The target was a phage head-tail adaptor, with the sequence: MRAGLLTEPVTFKRATITKNEYGQEVTYWENYIITRGNVKYNTGNRAIENQEIINTYTVIFTVRSYHKIDESMRVLYNKRLYRILSINEDRQSTTIIGELINE

The starting binder was a nanobody (VHH), numbered here sequentially along its chain: QVQLVESGGGLVQAGGSLRLSCAASGRTSDYAAMAWFRRAPGKEREFVAAIMLVSGITYYTDSVKGRFTISRDHAKNTVSLQMNSLRPEDTAVYYCAATPIYDRDDDEYDSWGQGTRVTVSA

In silico complex, binder last:
Amino acid sequence: MRAGLLTEPVTFKRATITKNEYGQEVTYWENYIITRGNVKYNTGNRAIENQEIINTYTVIFTVRSYHKIDESMRVLYNKRLYRILSINEDRQSTTIIGELINE
Amino acid sequence: QVQLVESGGGLVQAGGSLRLSCAASGRTSDYAAMAWFRRAPGKEREFVAAIMLVSGITYYTDSVKGRFTISRDHAKNTVSLQMNSLRPEDTAVYYCAATPIYDRDDDEYDSWGQGTRVTVSA
């Protein structure tokens, strides 16, 4: 039975390095793990007065612990891409702090 | 939207091996994973193994780790379950399933095969 708090579609992407027709290395981000997680926007003291800025930059993702995740991956959620700042693994879950990538 | 057909079930003695196959037809691009579930007599359907269709990552329930291997043949659009060191408690109807979002809960799977029976005799 899935935990009731893991409801949001979350995708972990992994970089694959390929070469284009000129021999240049090009990064391709593949959908590595497509799963469900809990998503919570992180707030800080400075950002409490400007909550929109906090909500667009830092997000806390929680997924099942059986996924093997590392800091080289990126998280796709709600059409936004996040770099992984930290991973905290627990017995039943893995908590990831993500930072929005502005590109 | 995908149709799944299992094959390869049968009767086998304990300690033996069996290979199940699941042929997928239709559009698979909307799916993240294919998995095998099983239902033993008098029990609820349970997760056995899964494979992520893009990355090839595999997941297994604890009771089958080291004995079962899930794999995919991209050219034939099939997913296989190699079952080694079979035990009488592996006796079940095995179902192939597909999901757009991976989970071990069968509620996430929207496409199911008809099932193939595996019987392991003592």

All structures and binding effects described here were predicted by computation, not measured in a laboratory.

## Round 1: S55H

The CDR2 mutation S55H lowered predicted affinity relative to the starting design, which remained the baseline. It replaced a small hydroxyl side chain with a larger imidazole ring. Neither nanobody could be placed reliably on the target, so no contacts were available to explain the difference.

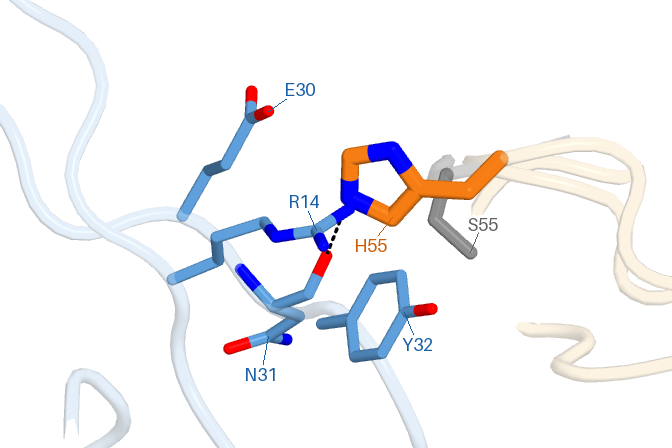
S55H is shown with target R14, E30, N31 and Y32, with the old side chain in gray, the new one in orange and target residues in blue. Each close-up shows one of several predicted models, with close polar atoms joined by dashes; the text follows the consensus of the predictions, so the two can differ.

## Round 2: I57F and P100K

The variant combining I57F in CDR2 with P100K in CDR3 scored below the baseline and was set aside. One mutation introduced an aromatic ring, and the other exchanged a rigid proline for a flexible, positively charged lysine. The binding geometry was still uncertain, leaving the decline unexplained.

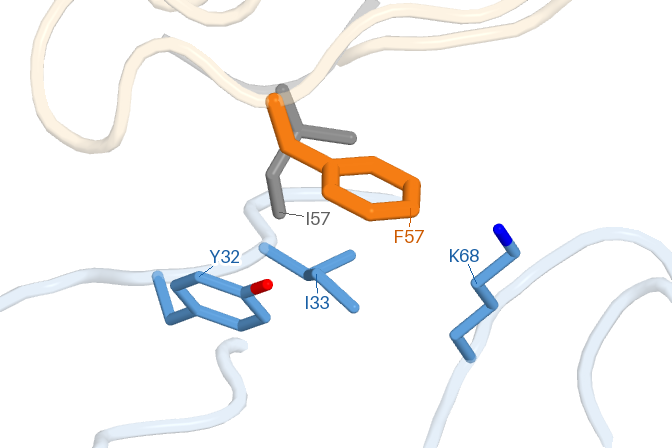
I57F is shown with target Y32, I33 and K68.

## Round 3: V54S and D103G

With V54S in CDR2 and D103G in CDR3, predicted binding was improved, and this variant became the baseline. The nanobody now took up a defined position on the target. Its S54 lay against target N31 and hydrogen-bonded to that residue's backbone, which a valine side chain cannot do. Binder G103 made no persistent contact, although removing a charge and adding flexibility may have helped CDR3 settle. The contributions of the two mutations could not be separated.

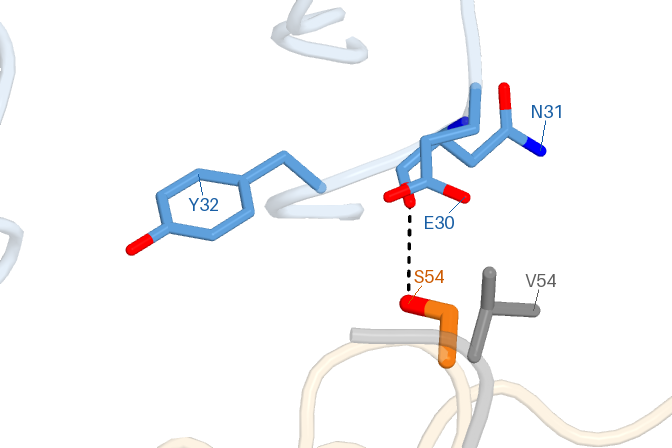
V54S is shown with target E30, N31 and Y32.

## Round 4: I101L and Y102F

The adjacent CDR3 mutations I101L and Y102F gave higher predicted affinity, and both were carried forward. Binder L101 rested against target P9, T35 and R36, as isoleucine had. Binder F102 kept the tyrosine's main-chain hydrogen bond with target I34 and its packing against target Y66 and H67, while adding a backbone hydrogen bond to target T35.

Elsewhere, binder R104 gained a backbone hydrogen bond to target Y66, and binder I57 lost contact with target I33. Moving a methyl branch and removing a hydroxyl may together have seated the CDR3 backbone better.

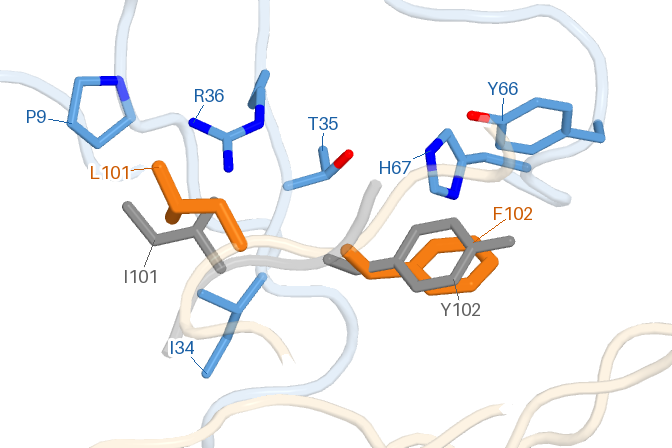
I101L and Y102F are shown with target P9, I34, T35, R36, Y66 and H67.

## Round 5: S54T and Y59T

Pairing S54T with Y59T in CDR2 sharply reduced predicted binding, so the baseline stood. Binder S54 had bonded to the backbone of target N31, while binder Y59 had packed against target Y66 and H67 and hydrogen-bonded to the latter. The variant had no reliable placement. Threonine was probably too short to replace the tyrosine, although the added methyl group at position 54 may also have contributed.

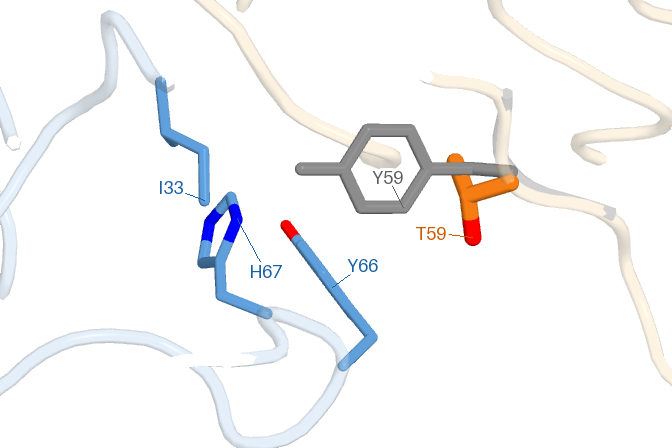
Y59T is overlaid on the baseline pose, with target I33, Y66 and H67.

## Round 6: Y59F and R104Y

Y59F in CDR2 and R104Y in CDR3 together scored far below the baseline, and neither was kept. Both original residues had contacted target Y66, but the variant's position on the target was unresolved. Phenylalanine lacks the hydroxyl with which binder Y59 presumably bonded to target H67, and a ring at position 104 may have fitted less easily than a flexible chain. Either change could have been responsible.

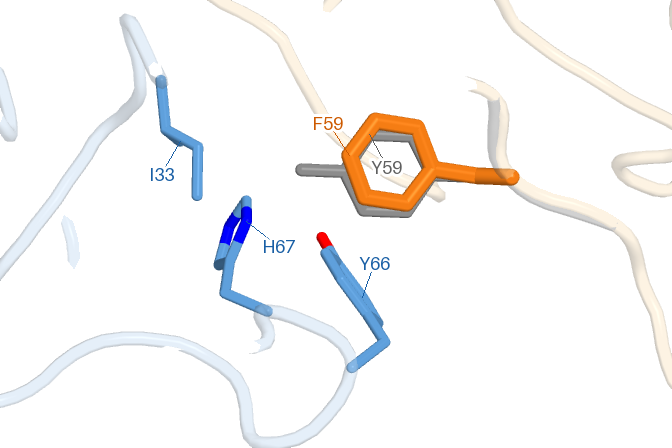
Y59F is overlaid on the baseline pose, with target I33, Y66 and H67.

## Round 7: S55R and I57V

After the CDR2 mutations S55R and I57V, predicted affinity was much lower, and the pair was dropped. In the baseline, binder S55 and I57 both lay against target Y32, with the serine also hydrogen-bonded to its backbone. No dependable binding geometry emerged for the variant. A long, charged arginine may have been a poor substitute at this close polar contact, and valine offered less surface for packing.

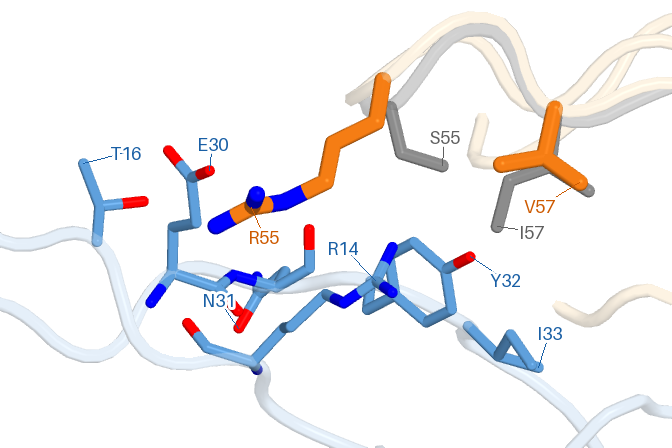
S55R and I57V are overlaid on the baseline pose, with target R14, T16, E30, N31, Y32 and I33.

## Round 8: R104W and D105E

Introducing R104W and D105E into CDR3 greatly reduced predicted binding, leaving the baseline in place. Binder R104 had packed against target Y66 and made a backbone hydrogen bond to it, whereas binder D105 had only grazed target R64. The variant could not be positioned with confidence. Together with round 6, this suggested that aromatic bulk did not suit position 104, although each ring was accompanied by a second mutation.

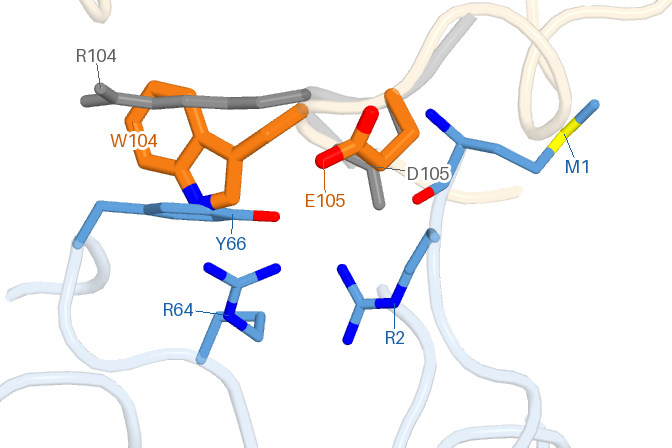
R104W and D105E are overlaid on the baseline pose, with target M1, R2, R64 and Y66.

## Round 9: R104M

The single CDR3 mutation R104M scored above the baseline and was carried forward. Methionine kept both the packing against target Y66 and the backbone hydrogen bond to it, so these contacts did not explain the gain. One plausible reading is that an unbranched, flexible side chain suited the target's aromatic ring, while a positive charge was unhelpful in the neighborhood of target R64.

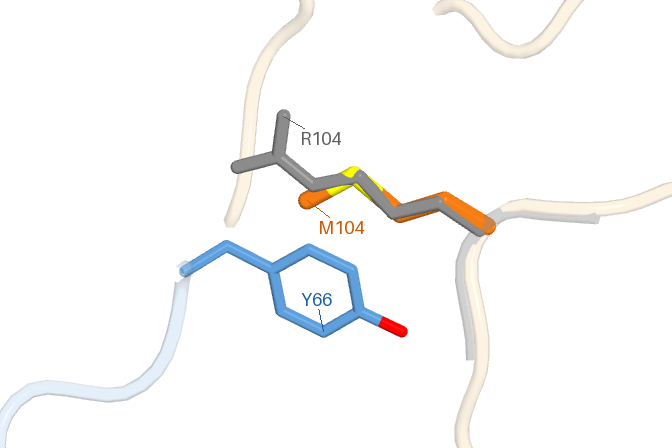
R104M is shown with target Y66.

## Round 10: L101V

With L101V in CDR3, predicted affinity was lower, and leucine was retained. Valine still touched target T35 and R36 but contacted target I34 in place of P9. Backbone hydrogen bonds were also lost from binder F102, M104 and E108 to target T35, Y66 and R36, respectively. The shorter side chain appeared to alter how the surrounding loop sat on the target.

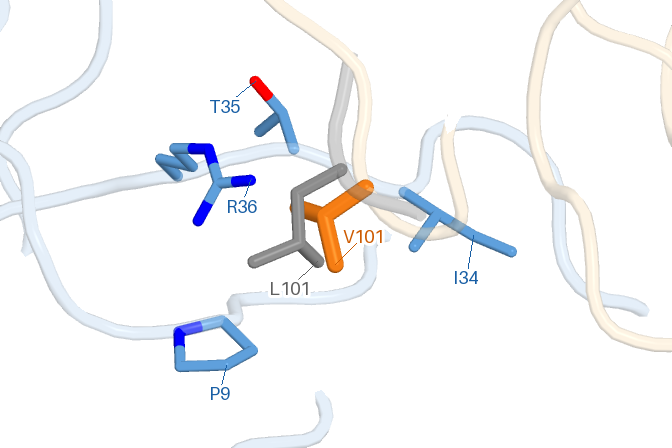
L101V is shown with target P9, I34, T35 and R36.

## Round 11: S54D and L101I

S54D in CDR2, combined with a return to isoleucine in CDR3 through L101I, reduced predicted binding. Neither mutation was adopted. Binder D54 lost the serine's hydrogen bond to the backbone of target N31 and made no lasting contact in its place. Binder I101 preserved the packing against target P9, T35 and R36 and gained a backbone hydrogen bond to that arginine, while binder E108 lost its own. Aspartate's inability to donate a side-chain hydrogen bond may have mattered, but its effect was not isolated.

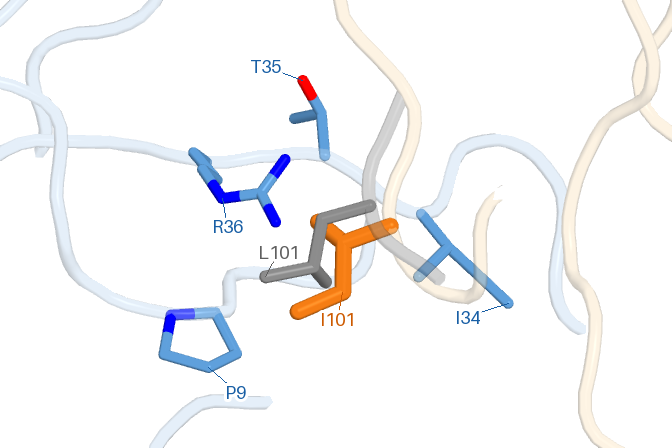
L101I is shown with target P9, I34, T35 and R36.

## Round 12: S55L

The CDR2 variant S55L scored below the baseline and was not kept. Leucine spread across target E30, N31 and Y32, and binder S54 gained packing against target N31, but the hydrogen bond from position 55 to the backbone of target Y32 disappeared. Broader contact apparently did not compensate for losing a polar partner for the target's main chain.

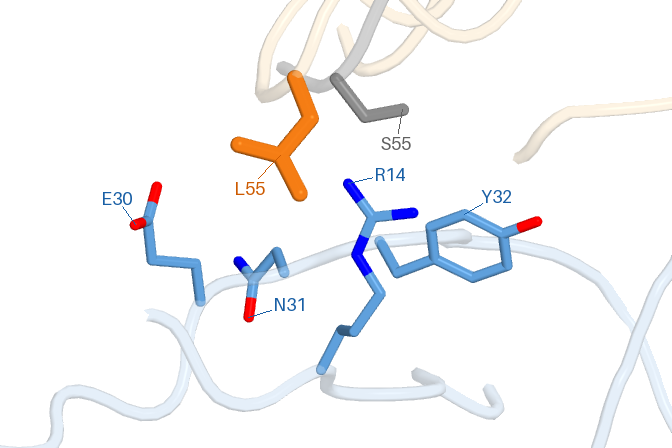
S55L is shown with target R14, E30, N31 and Y32.

## Round 13: S55D and Y59L

When S55D and Y59L were made together in CDR2, predicted affinity was far lower, and the baseline was retained. The variant lacked a trustworthy placement. Both mutations removed hydroxyl groups from binder residues that had formed hydrogen bonds, S55 with the backbone of target Y32 and Y59 with target H67. Leucine also gave up the aromatic ring, so disruption at either site was plausible.

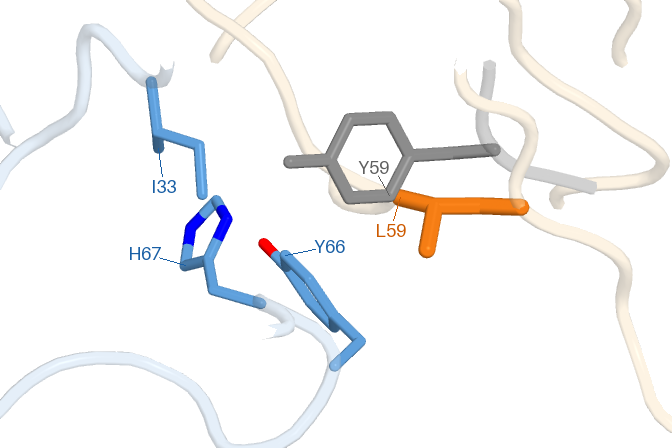
Y59L is shown with target I33, Y66 and H67.

## Round 14: T99W

On its own, T99W in CDR3 caused a large reduction in predicted binding and was discarded. Binder T99 had made only marginal contact with target R36, yet with tryptophan the complex was no longer well defined. The indole may have crowded that arginine or reshaped CDR3, suggesting that a position with little target contact need not have room for a large side chain.

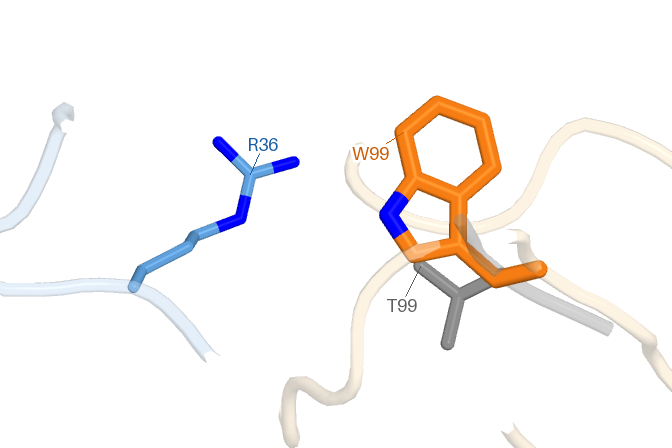
T99W is shown with target R36.

## Round 15: S54I and L101F

Combining S54I in CDR2 with L101F in CDR3 gave lower predicted affinity, so neither was carried forward. Binder I54 merely brushed target N31, without the serine's hydrogen bond. Binder F101 added target I34 to the existing contacts with target P9, T35 and R36, but binder E108 lost its salt bridge, backbone hydrogen bond and packing with that arginine. The larger ring may have disturbed this charge pair, although the loss at position 54 could also explain the result.

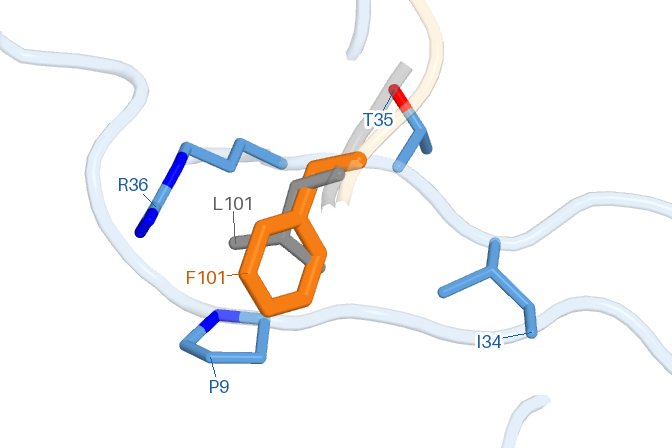
L101F is shown with target P9, I34, T35 and R36.

## Round 16: Y59M and E108V

The variant carrying Y59M in CDR2 and E108V in CDR3 scored far below the baseline and was set aside. Its orientation on the target was uncertain. Valine could not reproduce the salt bridge from binder E108 to target R36, and methionine lacked the ring and hydroxyl that binder Y59 had presented to target Y66 and H67. Which loss mattered more remained unknown.

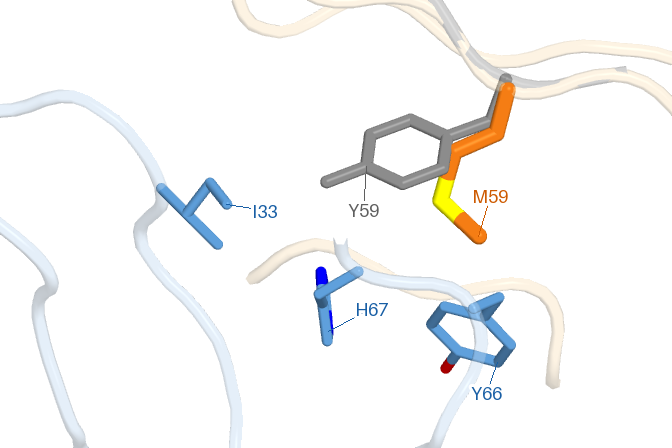
Y59M is overlaid on the baseline pose, with target I33, Y66 and H67.

## Round 17: F102W

With F102W in CDR3, predicted binding was strongly reduced, and phenylalanine stayed. Tryptophan kept the main-chain hydrogen bond with target I34 and the packing against target Y66 and H67. It added a hydrogen bond to target Y66, and both it and binder L101 gained backbone hydrogen bonds to target R36.

However, the backbone hydrogen bond to target T35 gave way to packing, and binder M104 lost its backbone bond to target Y66. These were the bonds that had appeared in round 4. The larger ring may have shifted the loop, but the contacts did not account for the size of the drop.

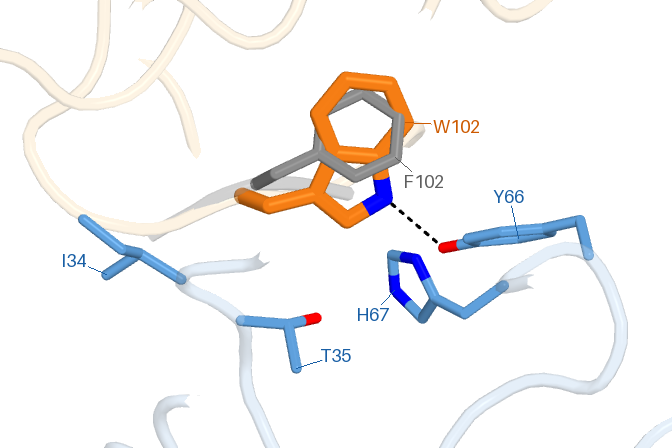
F102W is shown with target I34, T35, Y66 and H67.

## Round 18: A32G and L101A

A32G in CDR1 together with L101A in CDR3 lowered predicted affinity, and the baseline was kept. Without its methyl group, binder residue 32 scarcely reached target I34. Binder A101, like valine earlier, contacted target I34, T35 and R36 but not P9. Binder A101 and T99 gained hydrogen bonds to target R36, whereas binder M104 lost its backbone bond to target Y66 and binder D105 lost a salt bridge with target R64. The smaller residues may have let CDR3 slip from its favored position.

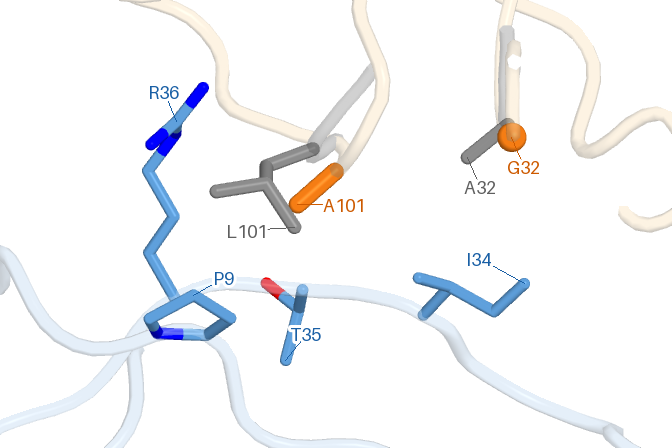
L101A and A32G are shown with target P9, I34, T35 and R36.

## Resulting design and target preferences

The best design was the round 9 variant, carrying V54S, I101L, Y102F, D103G and R104M. Its predicted affinity was far higher than that of the starting nanobody, and its interface was modelled with moderate confidence.

Its sequence was: QVQLVESGGGLVQAGGSLRLSCAASGRTSDYAAMAWFRRAPGKEREFVAAIMLSSGITYYTDSVKGRFTISRDHAKNTVSLQMNSLRPEDTAVYYCAATPLFGMDDDEYDSWGQGTRVTVSA

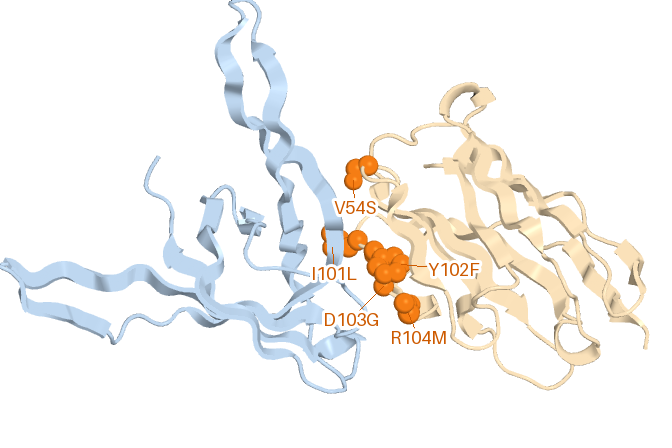
The whole complex is shown with the target in pale blue, the binder in pale orange and side chains that differ from the start as orange spheres.

The predictions favored a CDR3 that combined backbone hydrogen bonds with moderately sized hydrophobic side chains. Leucine at binder position 101 spanned target P9, T35 and R36. Phenylalanine at 102 bonded through its backbone to the target strand at I34 and T35 while packing against the target loop residues Y66 and H67, and a neutral, flexible methionine at 104 also met target Y66. Alongside these, acidic binder residues D105 and E108 paired with target R64 and R36, respectively.

In CDR2, the predictions favored serines at 54 and 55 as partners for the backbone of target N31 and Y32, and tyrosine at 59 against target Y66 and H67. Binder A32, M52 and I57 supplied nonpolar packing along target Y32 to I34. The preferences at binder positions 32, 54, 57, 59, 103, 105 and 108 rested on paired mutations and were therefore less certain, and M52 was never varied.

Single mutations argued most directly against tryptophan at binder position 99 or 102, the shorter valine at 101, and histidine or leucine at 55. Paired mutations also cautioned against replacing binder Y59 or placing an aromatic ring at 104. Overall, the predictions favored preserving the backbone hydrogen bonds and charge pairs over adding bulk to gain contacts.